# Fitting a two-helix minibinder to a *Clostridioides difficile* protein

The surface this binder covers is built from helices, with exposed aliphatic side chains and a tryptophan running between charged residues. It belongs to a tRNA nucleotidyltransferase domain 2 family protein from *Clostridioides difficile*. All structures and effects on binding described here come from computational prediction, not measurement.

Target sequence: MKRLKYDNYTINKVLILIQYHDYRIEPKRKIIKKLLNKLEDVGLFEDLIKVNWADTLAKNPKYAKQKILNLIECEKEFKHIINQKECFNLKDLAINGKDLISIGIKPGKDIGHILNKMLEIVINNPELNEKEILKEKALNIYTF

Starting binder, 69 residues: MSKREILAELAKEFLKYPNEVYRLLRSILRREDDDDDDDDDIDELWEELLRLAKAFRAVFFKLKRLANS

Co-folded model of the target and the binder:
Amino acid sequence: MKRLKYDNYTINKVLILIQYHDYRIEPKRKIIKKLLNKLEDVGLFEDLIKVNWADTLAKNPKYAKQKILNLIECEKEFKHIINQKECFNLKDLAINGKDLISIGIKPGKDIGHILNKMLEIVINNPELNEKEILKEKALNIYTF
Amino acid sequence: MSKREILAELAKEFLKYPNEVYRLLRSILRREDDDDDDDDDIDELWEELLRLAKAFRAVFFKLKRLANS
Repeated sequence: MKRLKYDNYTINKVLILIQYHDYRIEPKRKIIKKLLNKLEDVGLFEDLIKVNWADTLAKNPKYAKQKILNLIECEKEFKHIINQKECFNLKDLAINGKDLISIGIKPGKDIGHILNKMLEIVINNPELNEKEILKEKALNIYTF
Repeated sequence: MSKREILAELAKEFLKYPNEVYRLLRSILRREDDDDDDDDDIDELWEELLRLAKAFRAVFFKLKRLANS
């Protein structure tokens, strides 16, 4: 039973890596955070980098060195994001839907829309992930 | 051997190759920064790296075909 659980986990992990194998990874913090958000598993990002290296070497060995250096920079940016605990998921935001309701935003689809806008702001500017800052920005957005 | 067992074995092999590629690549880059450079040894490491990458793609395509069947 335990071996079958590991086999299913490994199969699913590899299928996700194959799904994302052509994803263009750039050493830009915003792009890496958006990919981390899509993967939902931080460990998959490291595996995906290695898959990308192997795939690049197999396809274009003549030009592989520059792409590999690019991916090394991506790994450095990823480690920085993790070490600094920078926000890339809704769960990492300093505010949630309850906070938005408490300041007068009506429950409903606007809550999710505003939270996604807050996530974009914080992905671009991680220092803005503060409860009072985000509440003020949410109120400014909501009226329009 | 069942389809699931074949997938499990290929998935394990799939994960092995990128780790070996990563290790060799880091070794090559470290040697290029070290002035104790031997071009024949570096060329051999690049050739081994490329062989591993091709083996990886063979496993990759087997997995894609099996997953889509």

The binder's first helix runs from target Asn8 and Ile11, across Val14 and Val51, to Trp53 and Lys65. Its second helix returns over target Leu57, Ala58 and Ile18. Each mutant is built on and compared with the incumbent, the best design so far, and replacements always refer to binder residues.

## Lys12Leu/Leu49Met/Ala53Ile

Predicted affinity falls with Lys12Leu/Leu49Met/Ala53Ile, and the mutant has no reliable docked structure. In the incumbent, Lys12 forms a salt bridge with target Asp7, Leu49 rests on target Leu57, and Ala53 lies against target Leu57 and Ala58. A branched isoleucine may be too bulky for that close approach, though the replacements cannot be separated.

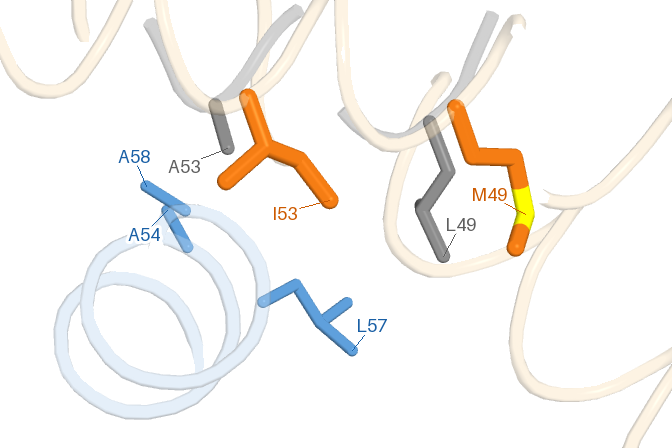
Ala53Ile and Leu49Met beside target Ala54, Leu57 and Ala58, with old side chains gray, new ones orange and target residues blue. The close-ups each come from a single predicted structure, whose polar contacts are dashed; the description keeps to bonds found in a majority of the models.

## Leu49Val/Phe56Gly

Leu49Val/Phe56Gly leaves predicted affinity about level. Val49 only grazes target Leu57, and glycine gives up the ring's contacts with target Val51, Ala54 and Asp55. Binder Ala53 gains target Ala54 while the first helix loses some packing. The contacts do not explain why such losses cost so little.

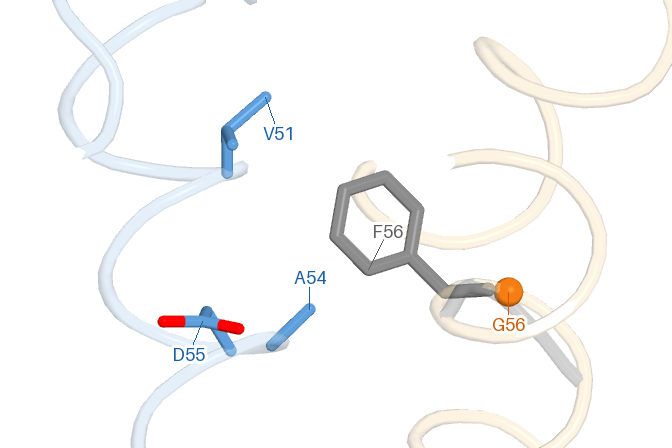
Phe56Gly with target Val51, Ala54 and Asp55.

## Ala8Gly/Phe14Val/Phe60Leu

With Ala8Gly/Phe14Val/Phe60Leu, predicted affinity falls sharply and the binder's placement becomes uncertain. The incumbent's Phe14 spans target Val14, Leu17, Ile18 and Val51, a hydrophobic patch that valine probably cannot cover. Phe60, on target Ile18 and His21, also shrinks, and glycine removes Ala8's methyl from target Asp7 and Ile11 while possibly loosening the helix.

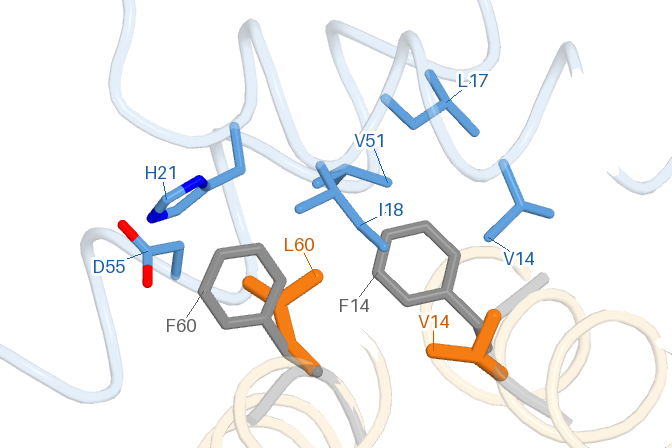
Phe14Val and Phe60Leu near target Val14, Leu17, Ile18, His21 and Val51.

## Arg26Val/Ala53Arg/Lys64Gln

Arg26Val/Ala53Arg/Lys64Gln brings a large fall in predicted affinity, with no dependable model of the complex. Arg26 had lain on target Trp53, while Lys64 had no consistent partner. Arginine at 53 puts a long, charged chain where a methyl met target Leu57 and Ala58, so crowding is a plausible but unproven cause.

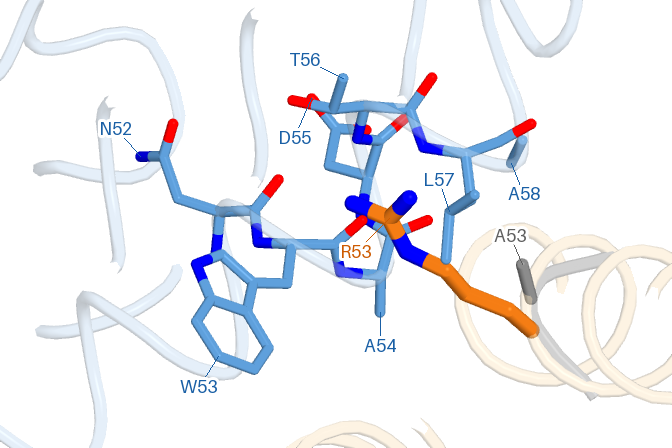
Ala53Arg, overlaid on the earlier design's pose, with target residues Asn52 through Ala58.

## Arg4Ala/Phe14Ile

Predicted affinity falls steeply for Arg4Ala/Phe14Ile, which also fails to dock convincingly. Alanine cannot make Arg4's hydrogen bond to target Asn8. Isoleucine keeps position 14 hydrophobic but lacks the ring's breadth. Together with the Phe14Val mutant, this suggests that the patch around target Val14 needs a larger side chain, although neither mutant changes position 14 alone.

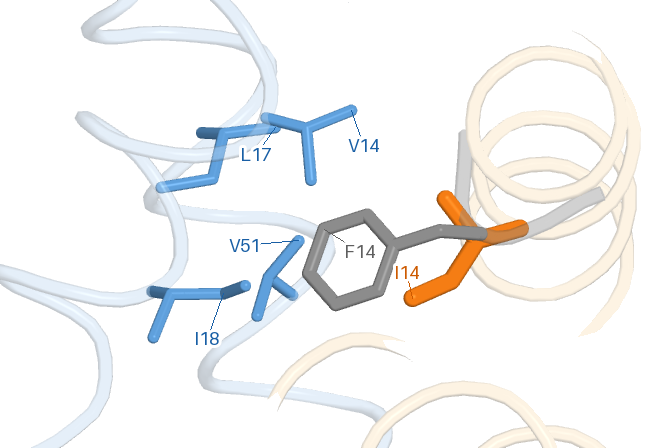
Phe14Ile among target Val14, Leu17, Ile18 and Val51.

## Arg4Gln/Ala8Leu/Leu25Met

Arg4Gln/Ala8Leu/Leu25Met raises predicted affinity and becomes the incumbent. Gln4 keeps the hydrogen bond to target Asn8 and adds packing on Ile11. Leu8 reaches target Thr10 as well as Asp7 and Ile11, and Met25 covers target Trp53 and Ile68 as leucine did. The added packing may outweigh what goes: binder Lys12's salt bridge, Ala11's contact with target Thr10 and Trp46's with target Leu57.

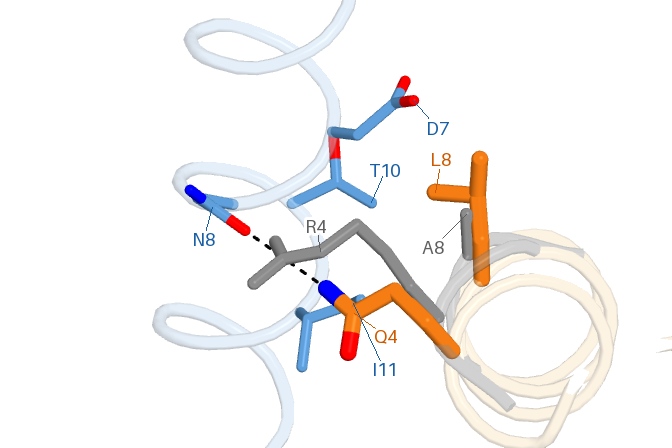
Ala8Leu and Arg4Gln against target Asp7, Asn8, Thr10 and Ile11.

## Leu15Tyr/Met25Val

For Leu15Tyr/Met25Val, predicted affinity falls a long way. Tyr15 keeps leucine's contact with target Val14 and extends to Leu17 and Asp47, while Val25 still meets target Trp53 and Ile68. Binder Ala11 loses target Ile11, but the contacts hardly account for so large a fall. Tyrosine's bulk or valine's poor helix propensity could contribute.

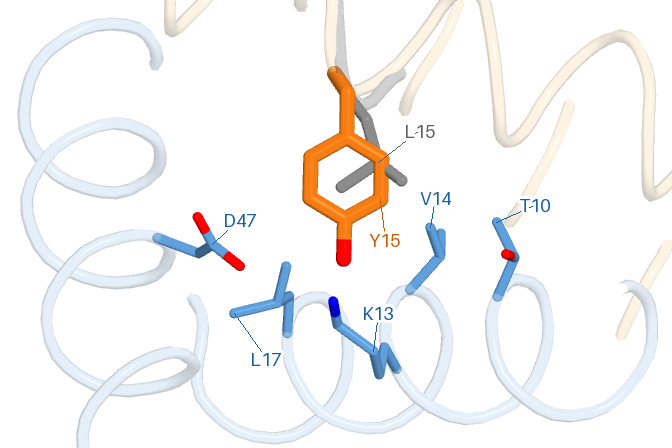
Leu15Tyr near target Thr10, Lys13, Val14, Leu17 and Asp47.

## Leu8Ala/Pro18Met

Predicted affinity rises greatly with Leu8Ala/Pro18Met, the new incumbent. Met18 retains proline's contacts with target Lys50 and Val51 and reaches Asp47. It also restores a backbone NH, which may steady the helix. With alanine back at 8, binder Ala11 regains target Thr10 and Lys12 regains target Asp7, although Phe56 loses target Asp55. Either replacement, or both, could drive the gain.

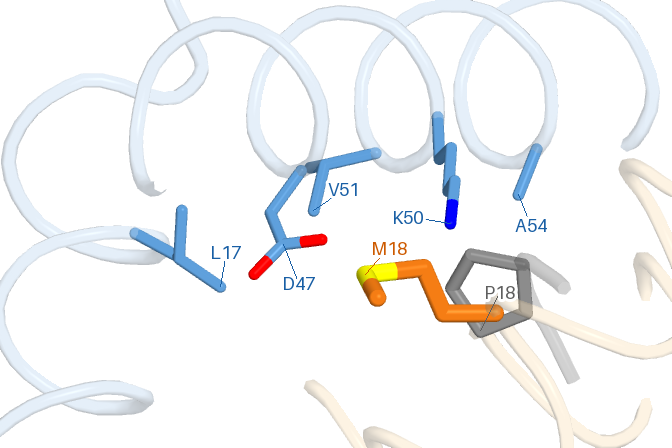
Pro18Met with target Leu17, Asp47, Lys50, Val51 and Ala54.

## Lys12Arg/Met25Leu/Arg26Met

Lys12Arg/Met25Leu/Arg26Met makes little difference to predicted affinity, so the incumbent stays. Arg12 preserves the salt bridge to target Asp7, and Leu25 covers the same target Trp53 and Ile68. Met26 still lies on Trp53 but cannot pair with target Glu75 as arginine did, suggesting that this salt bridge is dispensable.

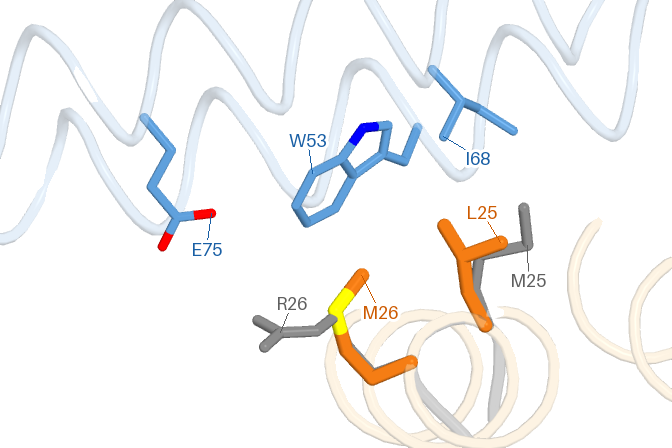
Met25Leu and Arg26Met beside target Trp53, Ile68 and Glu75.

## Leu29Glu/Phe56Arg

Leu29Glu/Phe56Arg lowers predicted affinity. Leu29 had covered part of target Trp53, whereas glutamate merely brushes target Ile72. Arg56 keeps target Ala54, loses Val51 and pairs with Asp55, but binder Arg57 loses its own bridge to that aspartate, and Lys64 leaves target Ile18. One salt bridge thus substitutes for another while nonpolar contact shrinks, which may explain the fall.

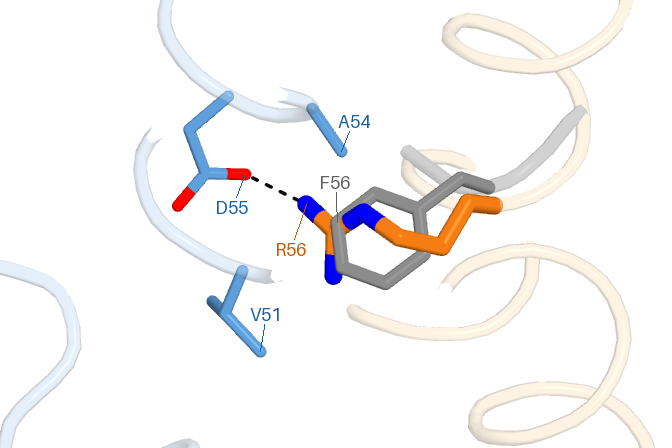
Phe56Arg with target Val51, Ala54 and Asp55.

## Gln4Thr/Lys54Leu

Predicted affinity holds roughly steady with Gln4Thr/Lys54Leu. The shorter Thr4 loses the hydrogen bond to target Asn8 and scarcely reaches Ile11. Leu54 settles on target Ala58, which lysine only skimmed, while binder Trp46 loses target Leu57. These changes may offset one another, or may all be minor.

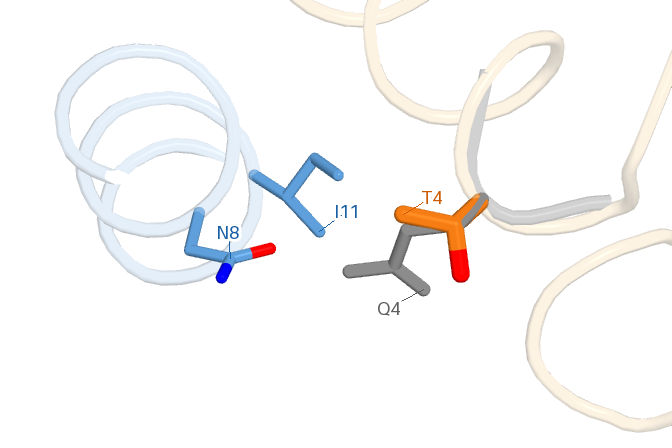
Gln4Thr next to target Asn8 and Ile11.

## Met18Gln/Tyr22Leu

Met18Gln/Tyr22Leu causes a severe fall in predicted affinity and leaves the binding mode unresolved. Glutamine puts a polar amide where methionine lay along target Asp47, Lys50 and Val51. Leucine removes a ring that packed on target Lys50, Trp53 and Glu75, and the hydroxyl that hydrogen-bonded to Glu75. At least one of these binder positions appears important.

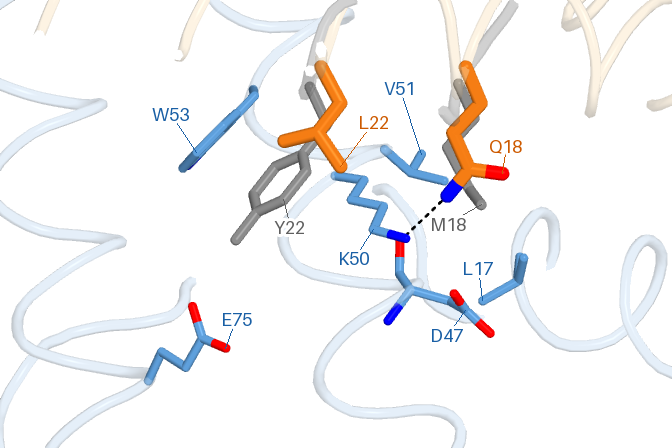
Met18Gln and Tyr22Leu near target Asp47, Lys50, Val51, Trp53 and Glu75.

## Leu49Ala/Leu63Val

Predicted affinity rises with Leu49Ala/Leu63Val, and both replacements are carried forward. Ala49 largely withdraws from target Leu57, Val63 keeps leucine's contact with target Ile18, and binder Leu15 picks up target Lys13. Smaller side chains might let the helices seat better, but the contacts offer no clear explanation.

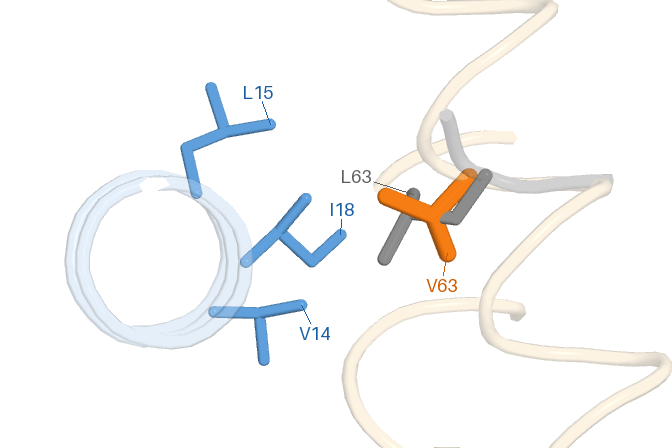
Leu63Val beside target Val14, Leu15 and Ile18.

## Met25Glu/Phe60Gly

Met25Glu/Phe60Gly leaves predicted affinity essentially unchanged. Glu25 loses target Ile68 but still lies on Trp53 and Leu57, presumably through its methylene groups. Gly60 loses target His21 and almost all contact with Ile18. This tolerance makes position 60 a less likely cause of the fall with Ala8Gly/Phe14Val/Phe60Leu.

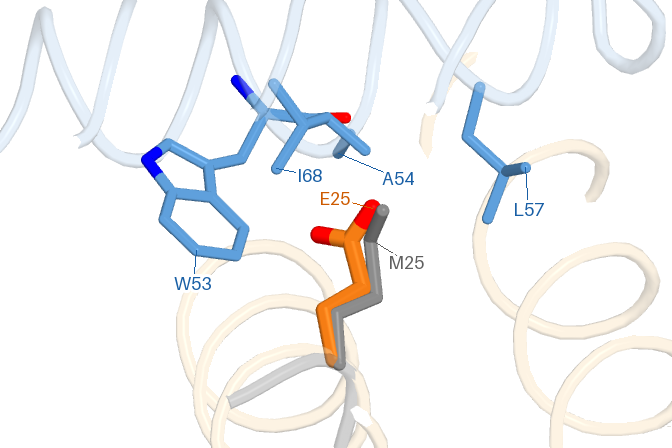
Met25Glu with target Trp53, Ala54, Leu57 and Ile68.

## Lys12Asn/Phe56Arg

Lys12Asn/Phe56Arg has no appreciable effect on predicted affinity. Asn12 gives up the salt bridge to target Asp7 and just reaches Thr10. Arg56 leaves target Val51 and Ala54 and again takes Asp55 from binder Arg57, while binder Trp46 gains target Lys65. Since arginine is tolerated here, Leu29Glu becomes the likelier source of the earlier fall, though the backgrounds differ.

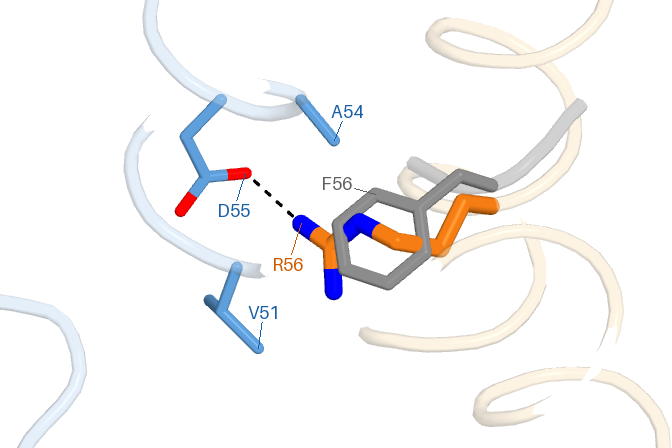
Phe56Arg alongside target Val51, Ala54 and Asp55.

## Gln4Phe/Glu32Asn/Ala49Lys

With Gln4Phe/Glu32Asn/Ala49Lys, predicted affinity falls. Phe4 spreads over target Leu4, Asp7, Asn8 and Ile11 but loses the hydrogen bond, and Asn32 loses the salt bridge to target Lys65. Lys49 and binder Val21 now pack on target Leu57, while binder Trp46 and Leu50 leave it and Leu50 also loses target Pro61. The long lysine may be displacing the second helix.

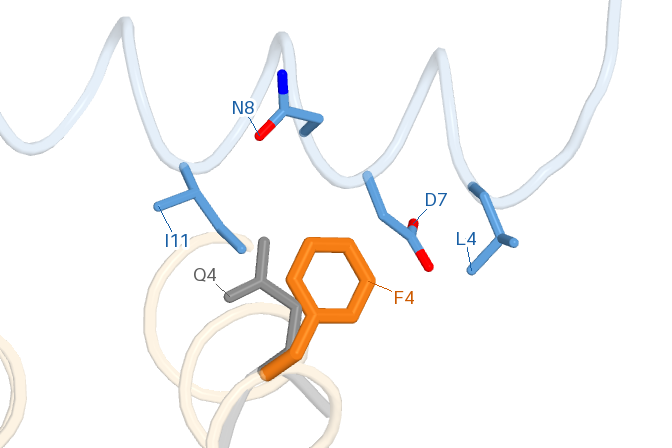
Gln4Phe against target Leu4, Asp7, Asn8 and Ile11.

## Asn19Glu/Arg57His/Phe61Gly

Predicted affinity barely moves with Asn19Glu/Arg57His/Phe61Gly. Glu19 turns a hydrogen bond to target Lys50 into a salt bridge but approaches the like-charged Asp47. His57 keeps target Ala58, shedding both arginine's attraction to Asp55 and its repulsion from Lys59. Each exchange may roughly cancel, and neither side chain at 61 engages the target consistently.

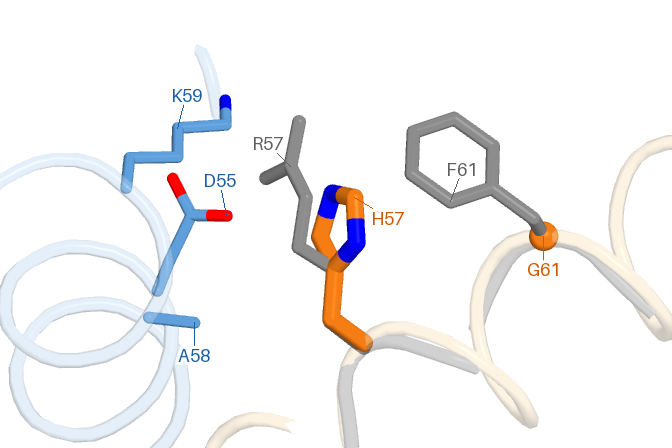
Arg57His and Phe61Gly near target Asp55, Ala58 and Lys59.

## Asn19Glu/Phe60Ile

Asn19Glu/Phe60Ile is a near tie in predicted affinity, and the incumbent remains. Glu19 again sits between target Lys50 and Asp47. Ile60 keeps target Ile18 but loses His21, and binder Leu15 loses target Lys13. Position 60 once more seems not to need its ring.

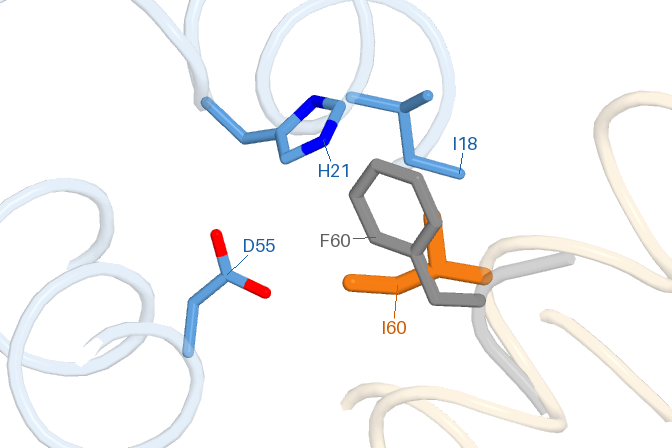
Phe60Ile with target Ile18, His21 and Asp55.

## What this target wants from a binder

The best design carries Arg4Gln/Pro18Met/Leu25Met/Leu49Ala/Leu63Val. Its predicted affinity is far above the starting binder's, and its interface is modelled with confidence.

Final binder: MSKQEILAELAKEFLKYMNEVYRLMRSILRREDDDDDDDDDIDELWEEALRLAKAFRAVFFKVKRLANS

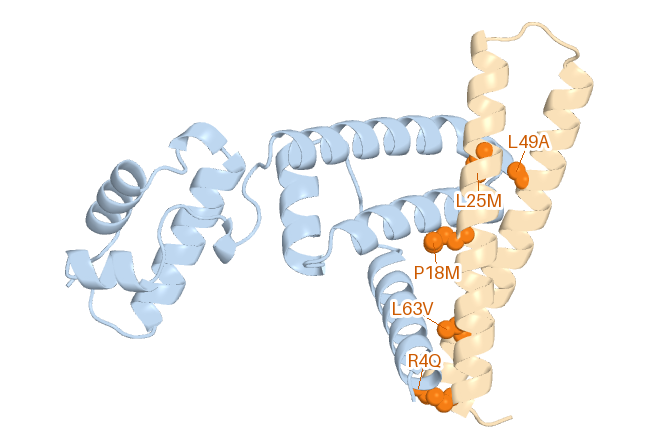
The final complex, with the target pale blue, the binder pale orange and side chains that differ from the start as orange spheres.

The predictions favor an interface carried mainly by the binder's first helix, although replacements always came in groups and individual roles are inferred. That helix does best with a broad Phe14 over target Val14, Leu17, Ile18 and Val51, a flexible, nonpolar Met18 beside target Lys50 and Val51, and Tyr22 packing on target Trp53 and hydrogen-bonding to Glu75. Leu29 adds cover on Trp53, and Gln4 suits target Asn8 and Ile11. Small side chains are favored at binder positions 8, 49 and 53.

Binder positions 56 and 60 tolerate losing their rings, and the salt bridges from 12, 26 and 57 seem optional. The predictions argue against shrinking Phe14, enlarging Ala53, putting a long chain at 49 or a glutamate at 29, and against the pairs Met18Gln/Tyr22Leu and Leu15Tyr/Met25Val.